# Fitting a minibinder to the strands of a LytTR domain

The surface this binder covered was built mostly from beta strands, with a few loop residues alongside. It mixed aromatic and aliphatic side chains with charged ones, many of them lysines and arginines. It belonged to an HTH LytTR-type domain-containing protein from Bacillales, and the sequence here may represent just one domain.

Target sequence: MNLIAQHPYIKVEKKVEGLSQVVIEIDRVIYLYQDKVVTQHREFPIQIVRDFSFREIANEGGMLYLHSTRGVFAYTVKTSPEAFISAYKSHFK

The binder was an 88-residue miniprotein that met this surface with two helices, two strands and a loop.

Starting binder: RILTREEFLKKAAQSLVEQGGGKEEEVEDMLDNPYIPGKPYHNAMEVNGEFVVVELTLEEMIELIKKYAPDDPRAKVMLKVLERKANQ

Predicted complex (target, then binder):
């Protein structure tokens, strides 16, 4: 299995502590392999991955979208995933 | 062709159950990344060949699925997770 690219994303989680809510961020990584895309809870065979796109929301961060035959999946990123997206497009498009 | 509101909502419900994937951990994964406290969930989907973002509360997702996709086997799993989160 050959790793082509990776990019950090976060999971935003709400916890209830006493009478208040606390927001935490859990660091995660999306991996691009020759045969699949791998996230914390999912593997996407490369054959079902149609594209990646990025919607910038903050200065460098925003939403990375995985477009697949199983739907669209959104990942919160704190830095631009353009290198990740470019790696995907150069290898598979 | 412009979808009616009813047609759009039906397709959105179908997209949600499809994204949920039919297992509890897949539904949890779908719900984890866009959640911001005090805000609706960020529901990215494809409707009528177009990429759209729909911001829905847990309650809105539940109502949409119950109304427009109640018979999909994936809906039962998704509603279980959504209702559990809405009651916490």
């Amino acid at each position: 299995m050959n790793l082509i690219a990776q990019h950090p994303y976060i999971k935003v989680e709400k916890k209830v502590e006493g009478l208040s809510q606390v927001v935490i961020e859990i660091d995660r990584v999306i991996y691009l392999y020759q045969d699949k895309v791998v996230t914390q809870h999912r593997e996407f065979p490369i054959q079902i991955v149609r594209d990646f796109s990025f919607r910038e929301i903050a200065n460098e961060g925003g939403m990375l979208y995985l477009h697949s035959t199983r739907g669209v999946f959104a990942y919160t990123v704190k830095t631009s995933p353009e290198a990740f997206i470019s790696a995907y497009k150069s290898h598979f498009k | 062709r412009i979808l009616t509101r009813e047609e759009f909502l039906k397709k959105a419900a179908q997209s949600l159950v499809e994204q949920g994937g039919g297992k509890e951990e897949e539904v949890e994964d779908m719900l984890d990344n866009p959640y911001i406290p005090g805000k609706p969930y960020h529901n990215a989907m494809e409707v009528n060949g177009e990429f759209v973002v729909v911001e829905l509360t847990l309650e809105e997702m539940i109502e949409l699925i119950k109304k427009y996709a109640p018979d999909d086997p994936r809906a039962k799993v998704m509603l279980k997770v959504l209702e559990r989160k809405a009651n916490q």

Each mutant was made from the best design so far, called the parent sequence, and compared with it. All structures and binding effects came from computation, not from measurement.

## H42Q

Predicted affinity for the H42Q mutant went down. His42, on the binder's first strand, had formed a hydrogen bond with the target's Tyr65. With glutamine there, the binder could not be placed reliably, leaving no new contacts to explain the drop. The starting design remained the parent.

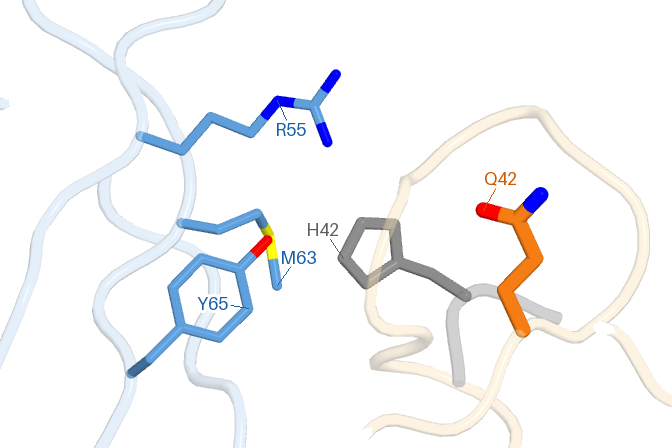
H42Q beside target Arg55, Met63 and Tyr65, with the old side chain in gray, the new one in orange and target residues in blue. Only one of the repeated predictions is pictured each time, with dashes for its possible hydrogen bonds; the text goes by what most predictions agree on, which may be fewer bonds.

## P34S and F51M

Checked in silico, P34S with F51M looked like an upgrade. Neither proline nor serine at position 34, in the binder's second helix, touched the target consistently. On the second strand, Met51 kept phenylalanine's contacts with target Tyr65 and His67 but not Val72, while binder Pro37 gained target Val12. Removing proline may have relaxed the helix, though neither mutation was tested alone. Both were carried forward.

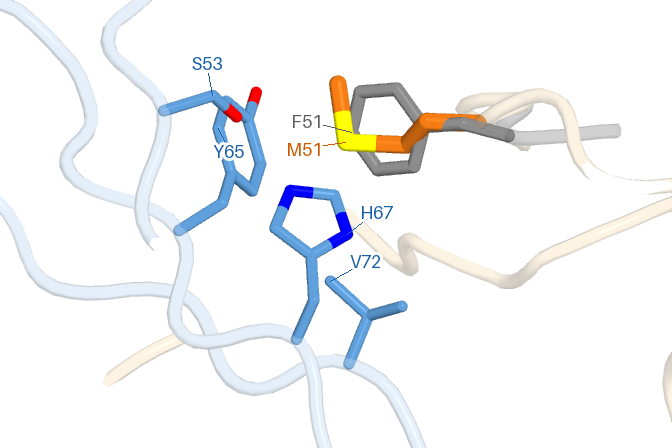
F51M with target Ser53, Tyr65, His67 and Val72.

## E26Q and D29K

With E26Q and D29K included, the binder was expected to fall far short of the parent sequence. In the second helix, Glu26 had rested against target Arg42, and Asp29 had formed a salt bridge with it. The mutant had no dependable binding pose and was dropped. Removing acids and adding a lysine near that arginine plausibly turned attraction into repulsion.

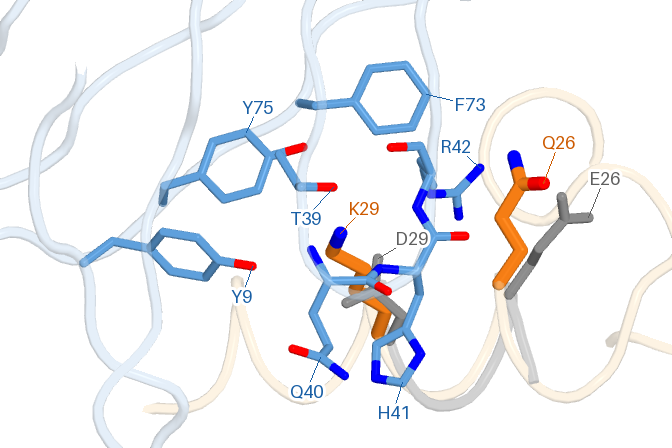
E26Q and D29K laid onto the parent's pose, near target His41 and Arg42.

## E26L

E26L improved modelled affinity over the parent sequence. Leucine kept the contact and backbone hydrogen bond with target Arg42 and also leaned on His41, while binder Asp29 gained a salt bridge to target Lys11. Position 26 apparently needed no negative charge, and a nonpolar side chain could lie against these residues instead. E26L joined the parent.

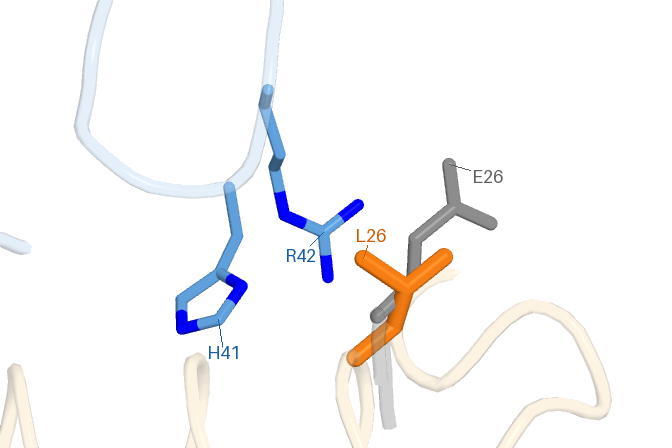
E26L next to target His41 and Arg42.

## D32V and N33R

Predicted affinity for the D32V and N33R mutant fell sharply. These second-helix residues had made backbone-to-backbone hydrogen bonds, Asp32 with target Val12 and Asn33 with target Thr76. No reliable pose emerged afterward. Branched valine and long, positive arginine may have disturbed that close approach, but their effects could not be separated. Neither was kept.

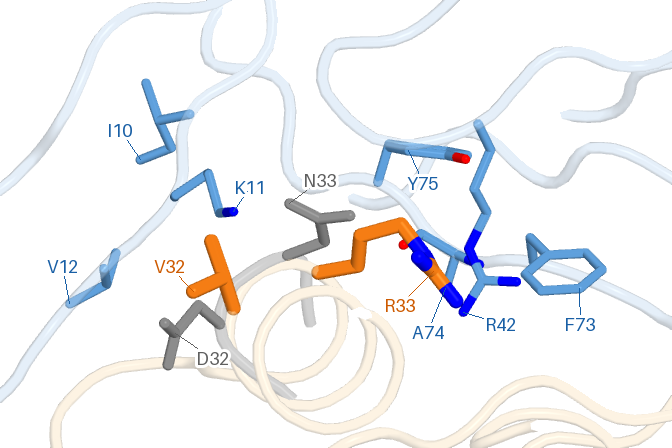
D32V and N33R laid onto the parent's pose, near target Lys11, Val12 and Tyr75.

## D29G and M45R

In silico, D29G with M45R looked like a major downgrade. Binder Asp29 had formed salt bridges with target Lys11 and Arg42, whereas Met45, on the first strand, only grazed target Val72. The mutant found no convincing placement and was discarded. Glycine removed the bridging acid and tends to loosen helices, although the added arginine may also have hurt.

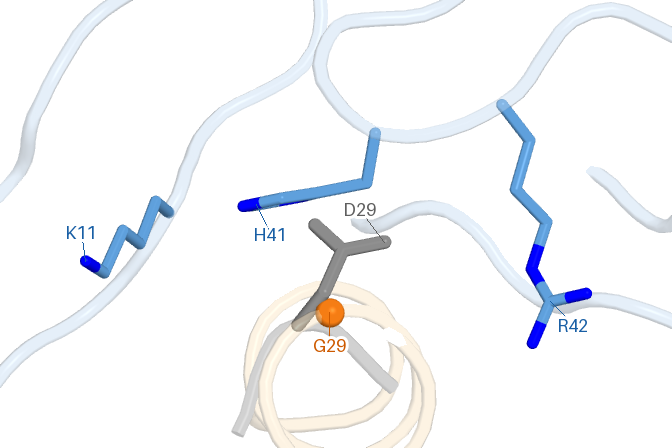
D29G with target Lys11, His41 and Arg42.

## S34L

With S34L in place, the binder was predicted to underperform the parent sequence. Ser34 had lightly brushed target Met63, Ala74 and Thr76, and leucine brushed only Ala74. The neighboring binder residues lost their backbone pairing with target Val12 and Thr76, suggesting that the extra bulk nudged the helix away. Serine stayed.

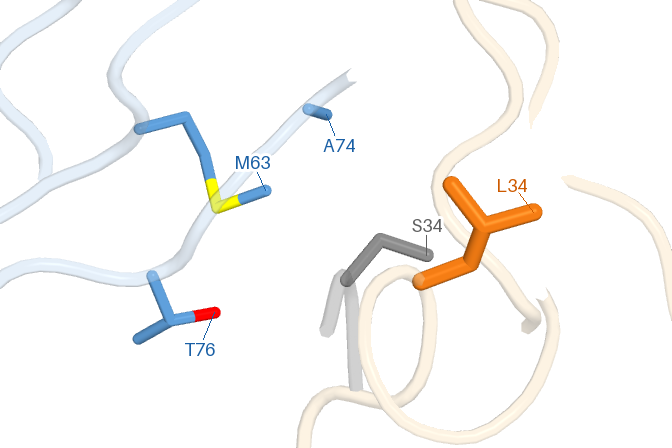
S34L near target Met63, Ala74 and Thr76.

## S34D and A44G

S34D with A44G left computed affinity greatly diminished. Asp34 settled against target Ala74, but on the first strand, glycine gave up alanine's packing on target Tyr65 and scarcely reached Val72. Binder Asp29 also lost its salt bridge to target Arg42. Either a charge in nonpolar surroundings or the missing methyl group could have been responsible, and the pair was dropped.

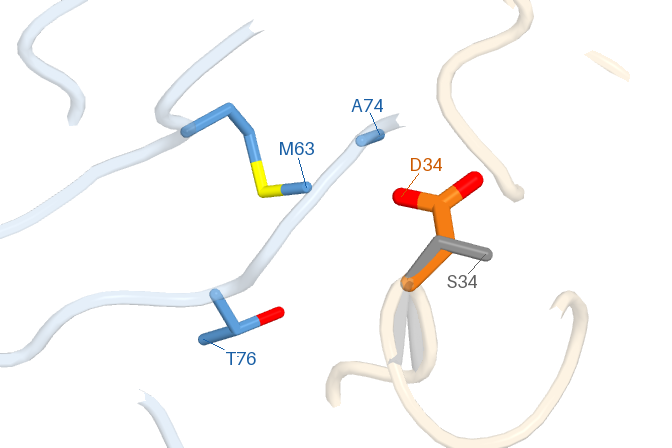
S34D beside target Met63, Ala74 and Thr76.

## A44Y

Predicted affinity for the A44Y mutant dropped steeply. Tyrosine kept alanine's contacts with target Tyr65 and Val72 and added Ala74. However, salt bridges from binder Glu46 to target Arg50 and from binder Asp29 to target Lys11 disappeared. The ring probably needed more room than the site offered, so the parent's alanine appeared the better fit.

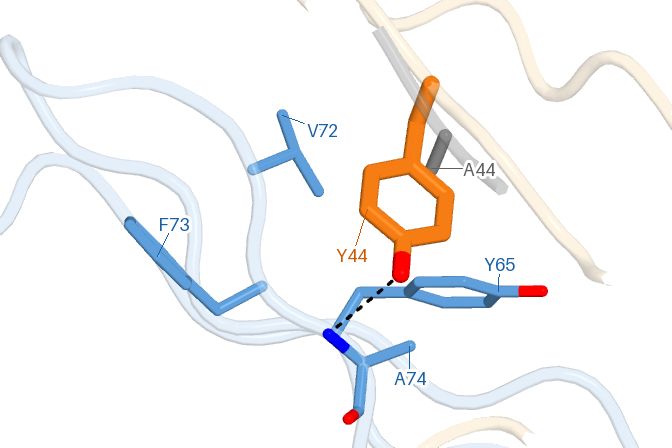
A44Y among target Tyr65, Val72, Phe73 and Ala74.

## Y35R

Checked computationally, Y35R looked like a large step down. Tyr35, in the binder's loop, had lain against target Val12 and Lys14. Arginine kept the Val12 contact and gained a backbone hydrogen bond to target Thr76, but brought positive charge close to Lys14. That repulsion likely outweighed the gains, and tyrosine was retained.

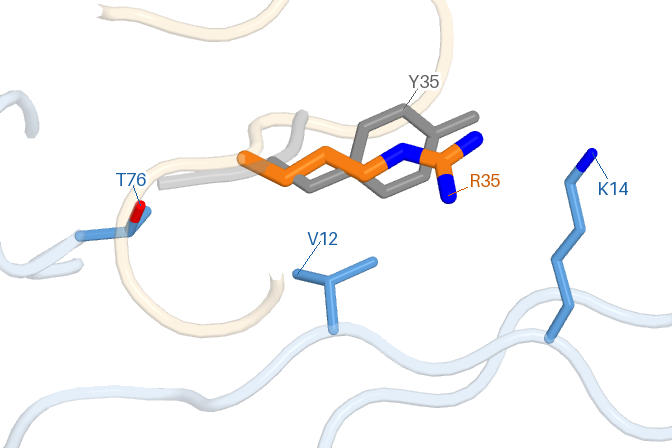
Y35R with target Val12, Lys14 and Thr76.

## H42Q in the current parent

With H42Q added to a parent now carrying E26L, P34S and F51M, the binder was predicted to outbind that parent by a wide margin. Histidine had contacted target Met63 and Tyr65. Glutamine kept Met63, made a backbone hydrogen bond to Tyr65, reached target Ile57 and hydrogen-bonded to target Arg55. Binder loop residues Ile36 and Lys39 also closed onto Ile57, though Pro37 and Val53 let go of target Val23 and Tyr65, respectively.

H42Q was carried forward. The same mutation had hurt the starting design, so the intervening changes presumably positioned glutamine to make these contacts.

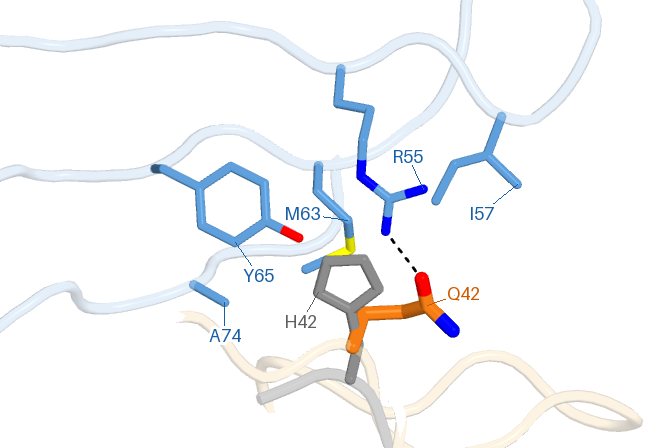
H42Q with target Arg55, Ile57, Met63, Tyr65 and Ala74.

## N33M

N33M greatly diminished modelled affinity relative to the parent sequence. Asn33 had sat against target Tyr75 and bonded through its backbone to Thr76. Methionine instead met target Phe73 and Ala74, the binder shifted, and its Asp32 lost hold of target Val12. The longer, greasier side chain seemed to pull the helix out of register, and it was not kept.

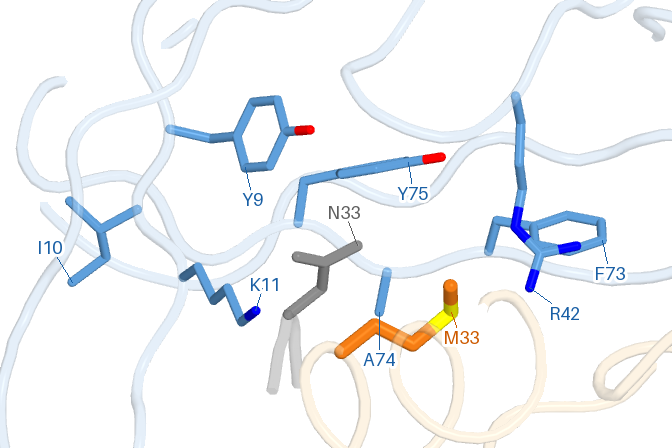
N33M near target Phe73, Ala74 and Tyr75.

## Q88Y

Predicted affinity for the Q88Y mutant stayed about the same. The binder's last residue traded a backbone hydrogen bond to target Gln21 for a glancing touch. That bond probably contributed little, as is common at a mobile chain end. The parent was unchanged.

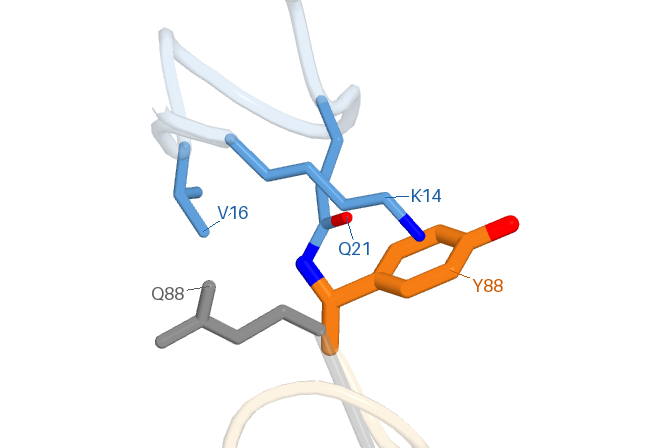
Q88Y beside target Lys14, Val16 and Gln21.

## S34M

In silico, S34M looked like a severe downgrade. Serine's light touches on target Met63, Ala74 and Thr76 gave way to no lasting contact. Binder Gln19 and Asp32 lost hydrogen bonds to the target backbone at Val72 and Val12, and Asp32 replaced Asp29 as the partner of target Lys11. As with leucine, a larger residue appeared to unsettle its neighbors, and serine stayed.

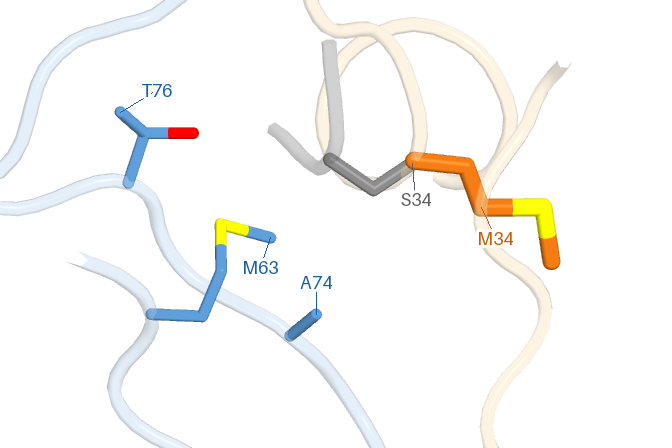
S34M with target Met63, Ala74 and Thr76.

## Q42E

As long as it carried Q42E, the binder was expected to trail the parent sequence badly. Glutamate turned the hydrogen bond with target Arg55 into a salt bridge and still bonded to Tyr65, but no longer lay against Ile57 or Met63. The binder's loop also lost contact with target Ile57 and Lys14. A full charge may have suited this partly nonpolar patch poorly, and glutamine was retained.

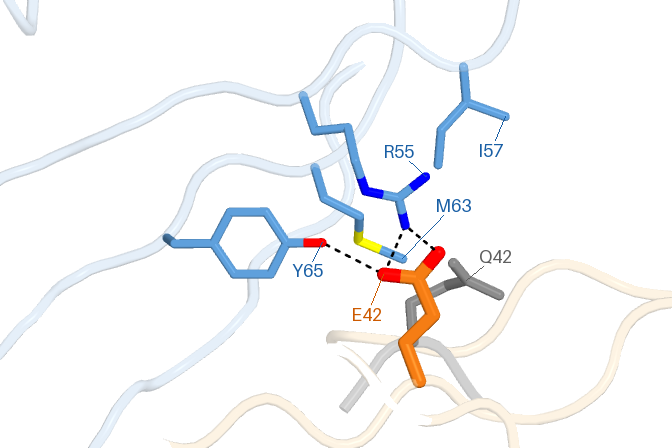
Q42E among target Arg55, Ile57, Met63 and Tyr65.

## A44E and E46Y

A44E with E46Y left predicted affinity far below that of the parent sequence. Glu44 still touched target Tyr65 and Val72, now putting a charge against them. Tyr46 exchanged the salt bridge to target Arg50 for a hydrogen bond to His67 and contacts with Gly71 and Val72. Partly burying an acid or losing the bridge could each have been costly. Neither mutation was kept.

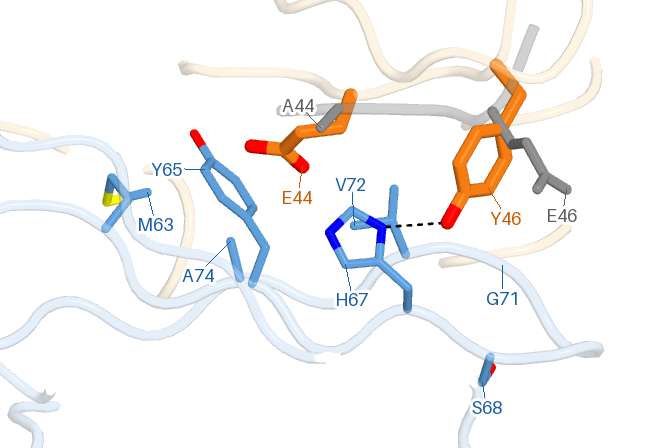
A44E and E46Y near target Tyr65, His67, Gly71 and Val72.

## L26V and M51L

Computed affinity for the L26V and M51L mutant went down substantially. Leu51 touched target Tyr65, His67 and Val72, just as methionine did in this parent. The shorter Val26 hardly reached target Arg42, and binder Asp29 lost its salt bridge to that arginine. This pointed toward position 26 without isolating it, and both mutations were dropped.

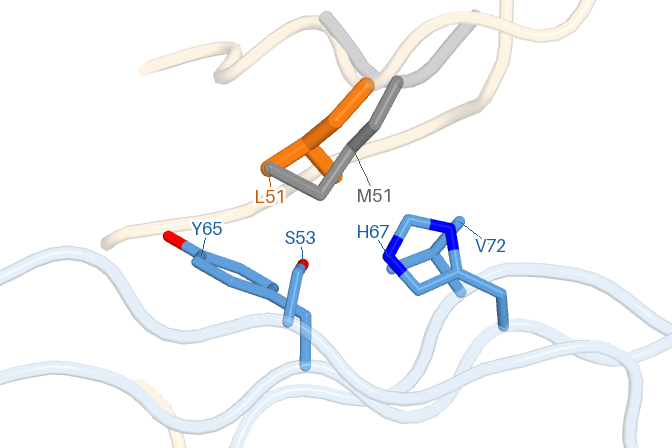
M51L with target Ser53, Tyr65, His67 and Val72.

## K39R

Checked in silico, K39R looked like a wash. Either residue in the binder's loop rested on target Ile57, probably through the hydrocarbon stretch that both side chains offer. A new contact between binder Ile36 and target Thr76 brought no clear benefit, so lysine stayed.

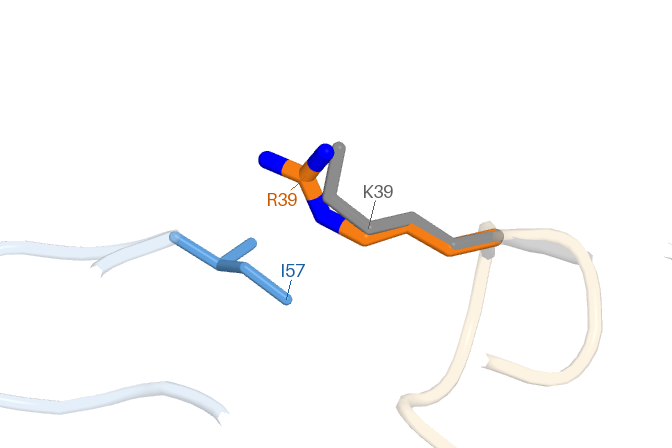
K39R beside target Ile57.

## What the predictions favored

The best design combined E26L, P34S, H42Q and F51M. It was predicted to bind far better than the start, with a confidently modelled interface.

Final binder: RILTREEFLKKAAQSLVEQGGGKEELVEDMLDNSYIPGKPYQNAMEVNGEMVVVELTLEEMIELIKKYAPDDPRAKVMLKVLERKANQ

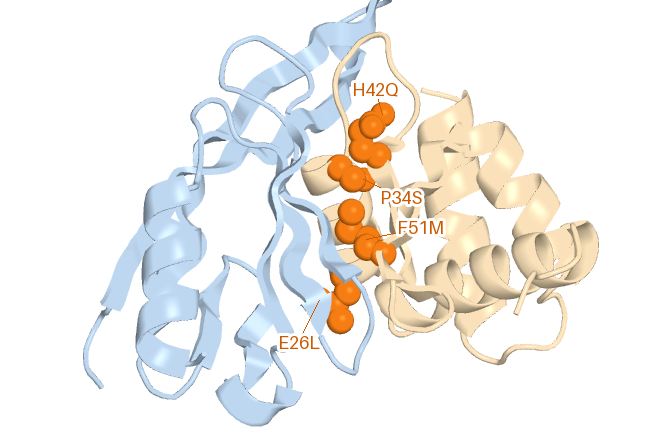
The final complex, with the target in pale blue, the binder in pale orange and side chains that differ from the start as orange spheres.

Along the binder's second helix, the predictions favored leucine at 26 against target Arg42 and an acid at 29 between target Lys11 and Arg42. Binder Asp32 and Asn33 paired with the target backbone at Val12 and Thr76, and a small serine at 34 seemed to preserve that fit. Gln19, on the first helix, bonded to target Arg42 and Val72 but was never varied.

In the loop and strands, the preferred residues were tyrosine at 35 against target Val12 and Lys14, lysine or arginine at 39 against Ile57, and, once the other mutations were present, neutral glutamine at 42 beside Arg55, Ile57 and Met63. Small alanine at 44 and flexible methionine at 51 covered target Tyr65 and Val72, while an acid at 46 met target Arg50. Binder positions 29, 32, 46 and 51 changed only in double mutants, so their preferences were less certain.

The predictions argued against positive charge facing target Lys11, Lys14 or Arg42, extra bulk at binder positions 33, 34 and 44, and an acid at 42. Above all, they favored side chains that fitted their own site while leaving the second helix's backbone hydrogen bonds and salt bridges intact.